The target is the flagellar protein FliL from Nitrospirota.

Target sequence: MKIFFKRTGGLAAISLSVTLDTDALPAEDSRRLQNLINAVSFFNQPDSLRSAKPGADLFHYEIKAEVEGRIKTIEIDESVVPDIFRPLLDHLIELARVKKK

Starting nanobody, numbered sequentially along the chain: EVQLVESGGGLVQAGGFLRLSCELRGSTVSDYFTAWFRQAPGKEREFVAGMNSKGKTREFVKGRFTISRDNAKSTVYLQMSSLKPEDTAIYFCARDDLLDGGPSAYDYDYWGRGTQVTVSS

This is the structural model for those sequences.
């Protein structure tokens, strides 16, 4: 499974991103990512979850996943992140911060 | 060693005012993103307000909570006004060394122990 994650926006307009290949991760980390992707039913979600509210400094998320030839990109505005997405987003933020350091 | 020490919490009546302080011991405040979070019982920590190194602010409690700082004292403040019972929580100070200022608790590297704010009706 290949995952691309990007967060943009915020006060400083700093992007946070990571690209992951679960085949290159330890088995426990690979299993955790697979479980998080399955828990949100990633491939059955809308491609875009946009807020109607204006917010110049709001965060925006992009998640691209490729699993066995299936490719999907989901874009989400921070203000409308569904609760089921929070564990996945929090983990991707954690991983992206480790790589940025 | 960096320590974040919150103070100023307590019991206050609805409609009241409170100022929380966070002292950043062993660190400057002006080089980092500093934020206030709160956690009500049974809930996740939620972002309340933050300030970047340039003094720009983000405040999620619209019109009632204001973040400020005193660089000479290495201290960040949360001025709380028009307090409501739903503001009852433990308030935490946090520091983000990567300067993203994100809304997730996972965006922050250092945390204080928190100070309790209780708002009675």
């Amino acid at each position: 499974m290949k995952i691309f994650f990007k967060r943009t926006g915020g006060l400083a307009a700093i992007s946070l991103s990571v690209t992951l290949d679960t085949d290159a991760l330890p088995a426990e980390d690979s299993r955790r990512l697979q479980n998080l992707i399955n828990a949100v039913s990633f491939f059955n979600q809308p491609d875009s979850l946009r807020s109607a509210k204006p917010g110049a400094d709001l965060f925006h998320y992009e998640i691209k996943a490729e699993v066995e030839g299936r490719i999907k990109t989901i874009e989400i505005d921070e203000s409308v992140v569904p609760d089921i997405f929070r564990p996945l987003l929090d983990h991707l933020i954690e991983l992206a911060r480790v790589k940025k350091k | 060693e960096v320590q974040l020490v919150e103070s100023g919490g307590g019991l206050v009546q609805a409609g009241g005012f409170l100022r929380l302080s966070c002292e950043l011991r062993g660190s400057t405040v002006s080089d980092y993103f500093t934020a206030w979070f709160r956690q009500a019982p049974g809930k996740e920590r939620e972002f309340v307000a933050g300030m970047n190194s340039k003094g720009k602010t983000r405040e999620f409690v619209k019109g009632r909570f204001t973040i400020s700082r005193d660089n000479a004292k290495s201290t960040v403040y949360l001025q709380m006004s028009s307090l409501k019972p739903e503001d009852t929580a433990i308030y935490f100070c946090a520091r983000d060394d990567l300067l993203d200022g994100g809304p997730s608790a996972y965006d922050y590297d250092y945390w204080g122990r928190g100070t309790q704010v209780t708002v009675s009706s």

All structures and binding effects here are computed, not measured.

In the binder's CDR3, L98 rests against the target's R97, K100 and K101, while Y106 lies on D90 and E94 and makes a backbone hydrogen bond to R97. Do L to D at position 98 and Y to R at position 106 help, hinder, or neither?

Prediction: They hinder greatly, and the starting design remains the incumbent. The variant cannot be placed reliably on the target. Both new charges look complementary to their surroundings, but may not make up for the nonpolar surface removed.

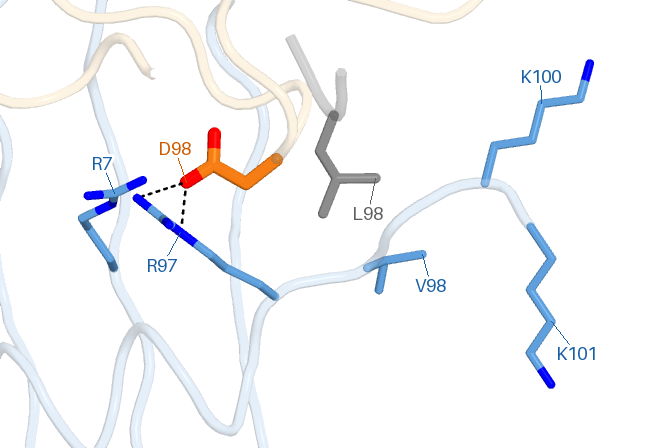
L to D at position 98 near target R97, K100 and K101, with the old side chain gray, the new one orange and target residues blue. Each close-up shows one of several predicted models, with close polar atoms joined by dashes; the text goes by what most predictions agree on, which may be fewer bonds.

The binder's K56, in CDR2, touches target L11, and its D100, in CDR3, forms salt bridges with target R7, R97 and K100. What do K to R at position 56, D to T at position 100 and Y to F at position 106 do to binding?

Prediction: Binding becomes much stronger, and this variant is the new incumbent. Binder R56 still touches L11, though F33 no longer does. T100 hydrogen-bonds to target R7, and F106 lies on D90. The salt bridges from position 100 are evidently dispensable in this combination, but no single mutation can take the credit.

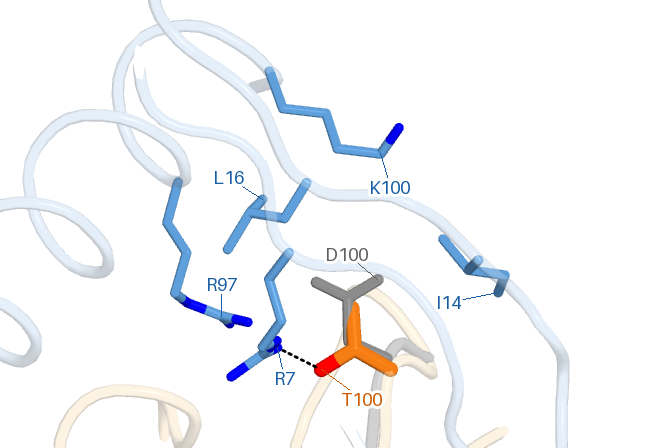
D to T at position 100, with target R7, I14, R97 and K100.

G101, in the binder's CDR3, grazes target F59. Say we make G to L at position 101: gain, loss, or no real change?

Prediction: A large loss, with no dependable binding mode. Glycine takes little room and allows unusual backbone angles, and the loop may need either property here.

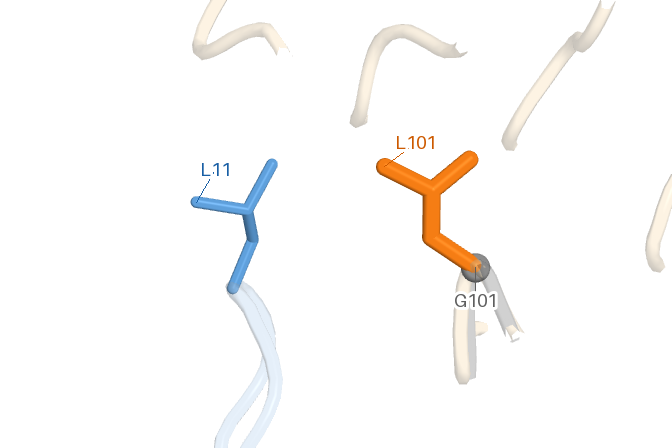
G to L at position 101, beside target L11.

In CDR2, binder N52 brushes target L11 and R58 hydrogen-bonds to the backbone of target D57; in CDR3, S104 hydrogen-bonds to target D90. What is your verdict on N to F at position 52, R to K at position 58 and S to Y at position 104?

Prediction: A severe hindrance, leaving the complex uncertain. Two small polar residues become bulky rings, so crowding is plausible, but the lysine could also be responsible.

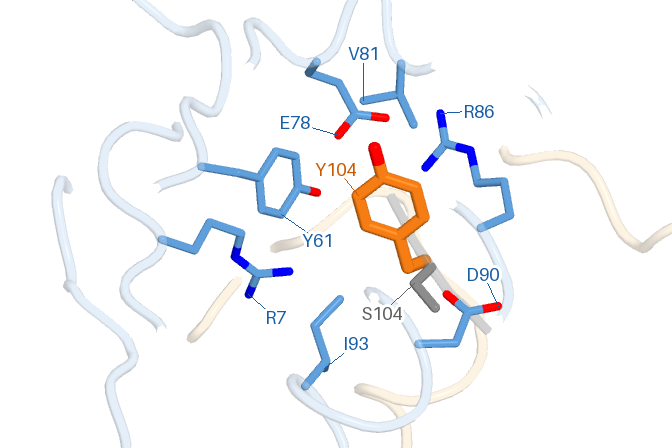
S to Y at position 104, laid onto the incumbent's pose, with target E78, R86, D90 and I93.

Within CDR3, binder L99 only skims target A12 and I14, while P103 sits against F59 and E78. What follows from L to G at position 99 and P to I at position 103?

Prediction: Binding becomes stronger, and the variant takes over as incumbent. G99 remains at the fringe of A12 and I14, I103 contacts E78, and binder F33 returns to L11. Removing a proline and adding a glycine may let the loop settle better, though their effects cannot be separated.

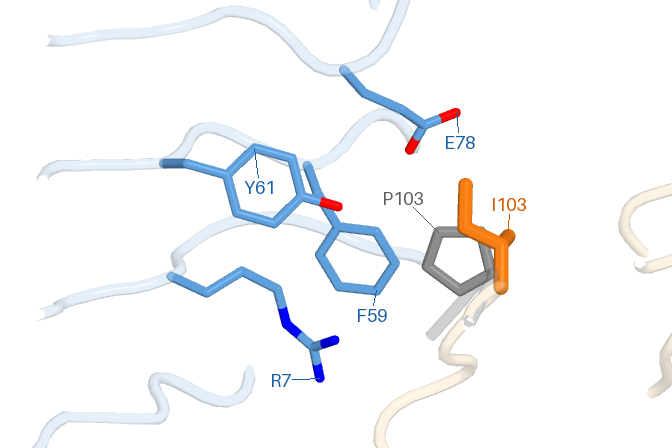
P to I at position 103, with target R7, F59, Y61 and E78.

The binder's R58 now leans on target L11 and forms a salt bridge with E78. Would R to G at position 58 bring a gain, a loss, or little change?

Prediction: A heavy loss, and no clear docking emerges. Glycine supplies neither a charge for E78 nor a side chain to cover L11, which probably removes an anchor.

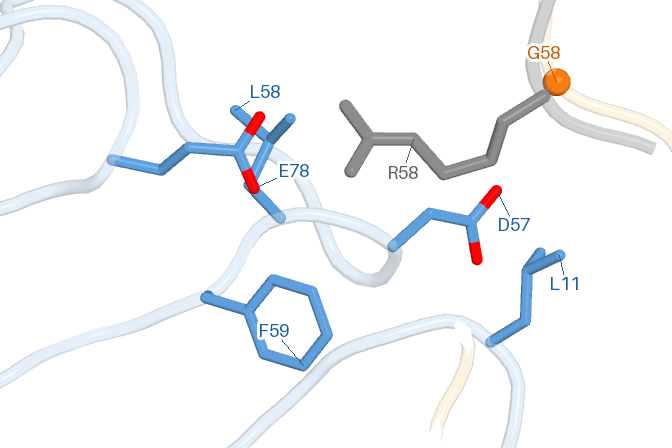
R to G at position 58, laid onto the incumbent's pose, with target L11, D57, F59 and E78.

Binder G101 still makes only glancing contact with target F59. Is G to Y at position 101 a help, a hindrance, or neither?

Prediction: A major hindrance, with the binder's placement unresolved. An aromatic ring fares as leucine did, suggesting that this sparse contact does not signal a pocket waiting to be filled.

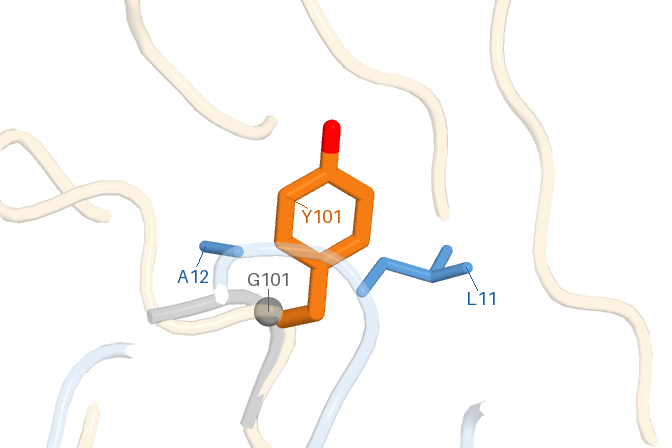
G to Y at position 101, beside target L11 and A12.

Binder F106 lies on target D90 and E94. Its CDR3 neighbor D107 forms salt bridges with target R7 and R97, plus a backbone hydrogen bond to R97. How do F to V at position 106 and D to N at position 107 affect binding?

Prediction: Binding weakens. V106 touches D90 and I93 but leaves E94. N107 hydrogen-bonds to R7 and keeps the backbone bond, yet both salt bridges disappear. A new hydrogen bond from binder S104 to target R86 does not compensate. The lost charge is a likely cause, and the lost ring may contribute.

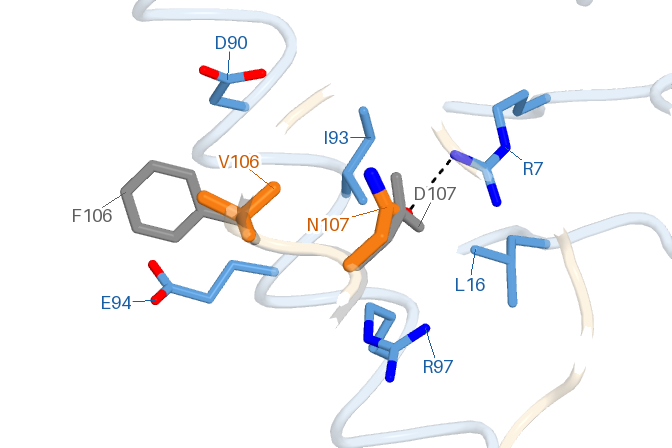
F to V at position 106 and D to N at position 107, with target R7, D90, I93, E94 and R97.

Suppose we make R to K at position 58 alone, where the binder's arginine contacts target L11 and E78. Gain, loss, or no real change?

Prediction: A large loss. K58 still touches L11, but the salt bridge to E78 is gone. Positive charge alone seems insufficient; arginine's longer reach and broad guanidinium group probably let it engage both partners.

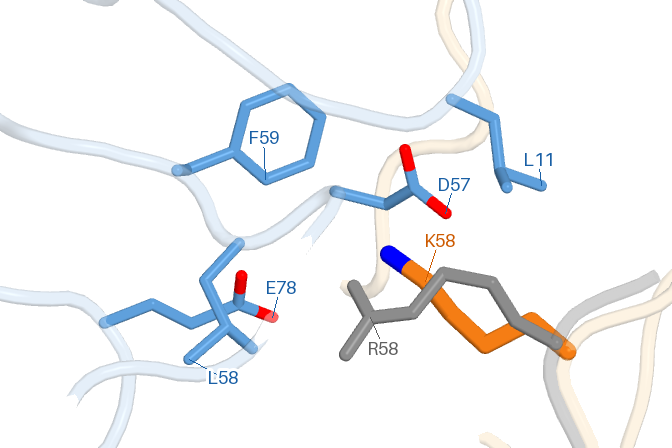
R to K at position 58, with target L11, D57, F59 and E78.

The ring of binder F106 rests on the acidic target residues D90 and E94. How would you judge F to H at position 106?

Prediction: It helps, and this variant becomes the incumbent. H106 retains both contacts and adds a hydrogen bond to E94. As the only mutation, it earns the credit, probably because imidazole combines a flat face with a hydrogen-bond donor suited to a carboxylate.

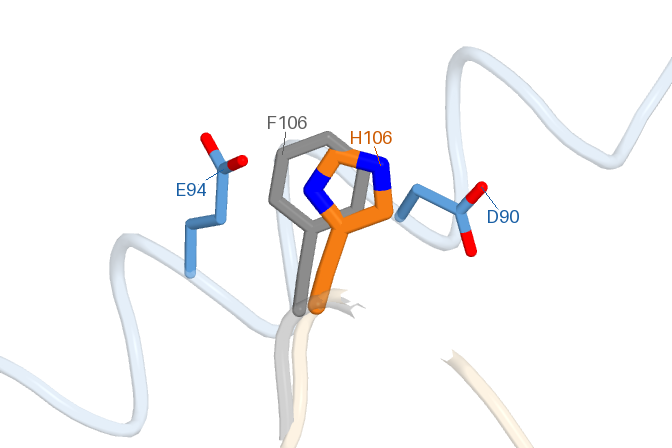
F to H at position 106, with target D90 and E94.

Binder L98 lies along target R97, K100 and K101, and G102, also in CDR3, lightly touches target R7 and F59. What consequence do L to F at position 98 and G to S at position 102 have?

Prediction: Binding becomes much weaker, and the model finds no convincing arrangement. The ring may fit poorly among the long basic side chains, or serine may disturb a turn that needs glycine.

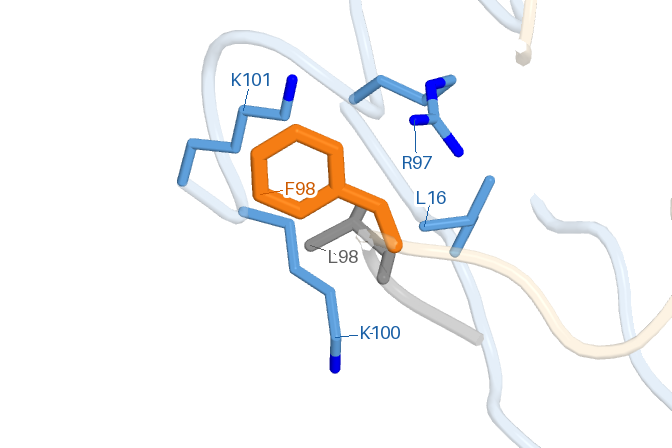
L to F at position 98, laid onto the incumbent's pose, with target L16, R97, K100 and K101.

With H106 in place, binder R58 still contacts target L11 and E78. Does R to K at position 58 gain, lose, or change little in this setting?

Prediction: It loses heavily again. Lysine keeps L11 and misses E78, reinforcing the inference that this salt bridge depends on arginine's geometry.

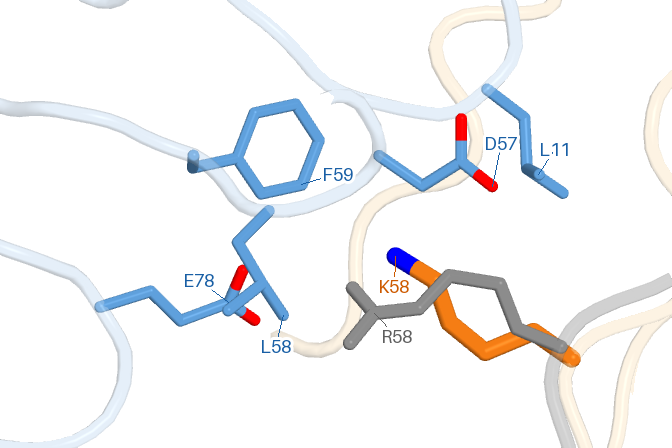
R to K at position 58 in the H106 background, with target L11, D57 and E78.

Binder R56 now rests on target L11, hydrogen-bonds to its backbone and forms a salt bridge with D57. Binder I103 contacts F59 and E78, and S104 hydrogen-bonds to D90. Do R to L at position 56, I to P at position 103 and S to A at position 104 help, hinder, or neither?

Prediction: They hinder badly, and no trustworthy complex results. Leucine and alanine cannot make the polar side-chain bonds they replace, and proline restricts the loop. Any of these could matter.

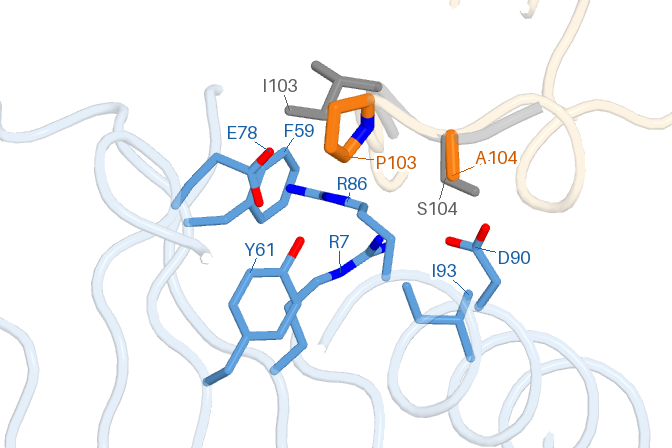
I to P at position 103 and S to A at position 104, with target F59, E78, R86 and D90.

Binder R56 engages target L11 and D57, L98 covers target R97, K100 and K101, and H106 contacts D90 and hydrogen-bonds to E94. What happens with R to K at position 56, L to D at position 98 and H to Y at position 106?

Prediction: Binding weakens sharply. K56 keeps L11 and D57 but loses the backbone hydrogen bond. D98 forms salt bridges with target R97 and K100, while Y106 trades the E94 hydrogen bond for a backbone one to R97. Binder D96 loses R97, and T100 gives up R7 and I14 for a backbone bond with L11; I103 picks up R86. The new salt bridges may simply displace a better network.

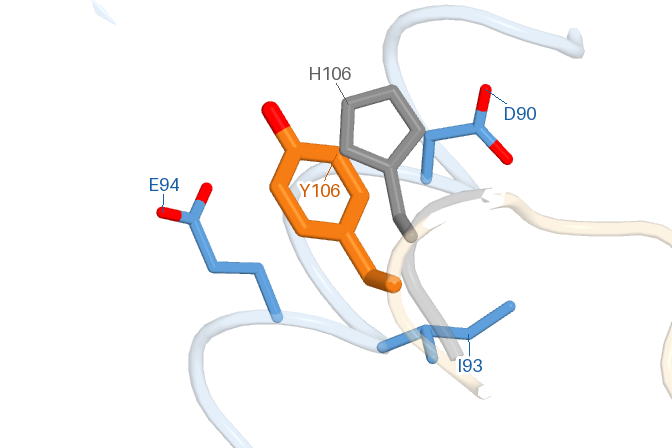
H to Y at position 106, with target D90, I93 and E94.

From the same incumbent contacts, say we make R to Y at position 56, L to D at position 98 and H to Y at position 106. Gain, loss, or no real change?

Prediction: A large loss. Y56 touches target L11 and D57 without arginine's polar bonds. D98 again pairs with target R97 and K100, also touching I14, and Y106 lacks the E94 hydrogen bond. Binder D96 loses R97, R58 leaves L11, and T100 swaps R7 for the L11 backbone. Every variant carrying D98 fares poorly, though it is never tested alone.

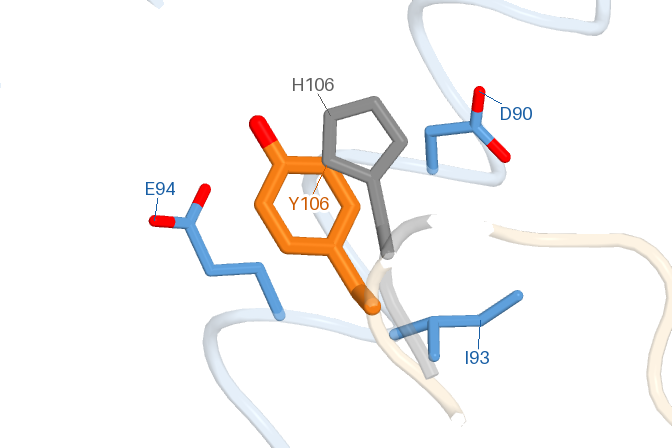
H to Y at position 106 in the Y56 variant, with target D90, I93 and E94.

Binder T57, in CDR2, just reaches target L11, while D109, in CDR3, forms salt bridges with target R97 and K101. What is your verdict on T to V at position 57 and D to W at position 109?

Prediction: A serious hindrance, with no well-defined complex. Valine roughly preserves threonine's shape, so replacing a well-paired acid with bulky tryptophan is the likelier cause, though it is not isolated.

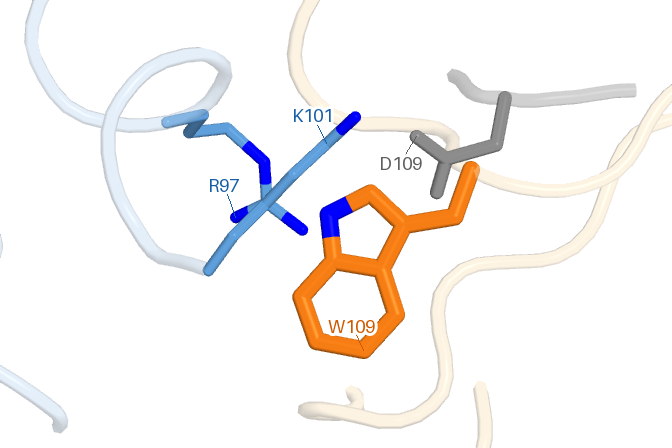
D to W at position 109, with target R97 and K101.

The best design overall is the H106 incumbent, confidently modelled and predicted to bind much better than the start. It carries R56, G99, T100, I103 and H106.

Final sequence: EVQLVESGGGLVQAGGFLRLSCELRGSTVSDYFTAWFRQAPGKEREFVAGMNSKGRTREFVKGRFTISRDNAKSTVYLQMSSLKPEDTAIYFCARDDLGTGGISAHDYDYWGRGTQVTVSS

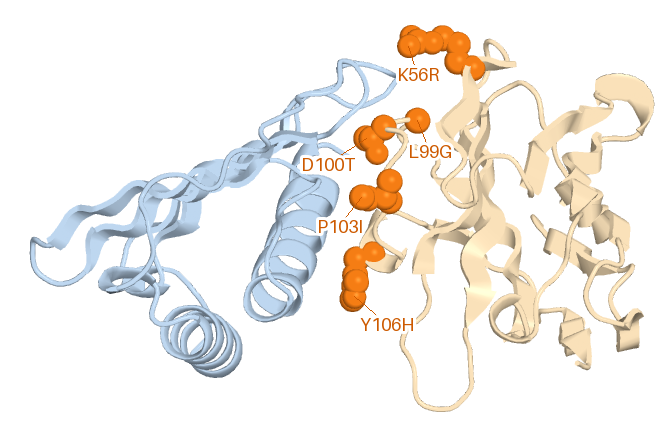
The final complex, with the target pale blue, the binder pale orange and side chains that differ from the start as orange spheres.

Against this target, the predictions favor arginines at binder positions 56 and 58, which flank target L11 alongside binder F33 and pair with target D57 and E78. Arginine at 58 has the clearest support, since even lysine falls far short.

Facing the target's basic R7, R97 and K101, they favor keeping acids at binder positions 96, 107 and 109, with leucine at 98 and neutral threonine at 100. Facing acidic D90 and E94, they favor small hydrogen-bonding side chains: serine at 104 and, on direct evidence, histidine over phenylalanine at 106. Isoleucine at 103 covers target F59 and E78, and glycine suffices at 99.

The predictions argue against bulky residues at binder position 101 and, less certainly, against enlarging 102 or 104. They also discourage adding charges merely because opposite ones lie nearby: variants with aspartate at 98 can form new salt bridges and still come out far worse.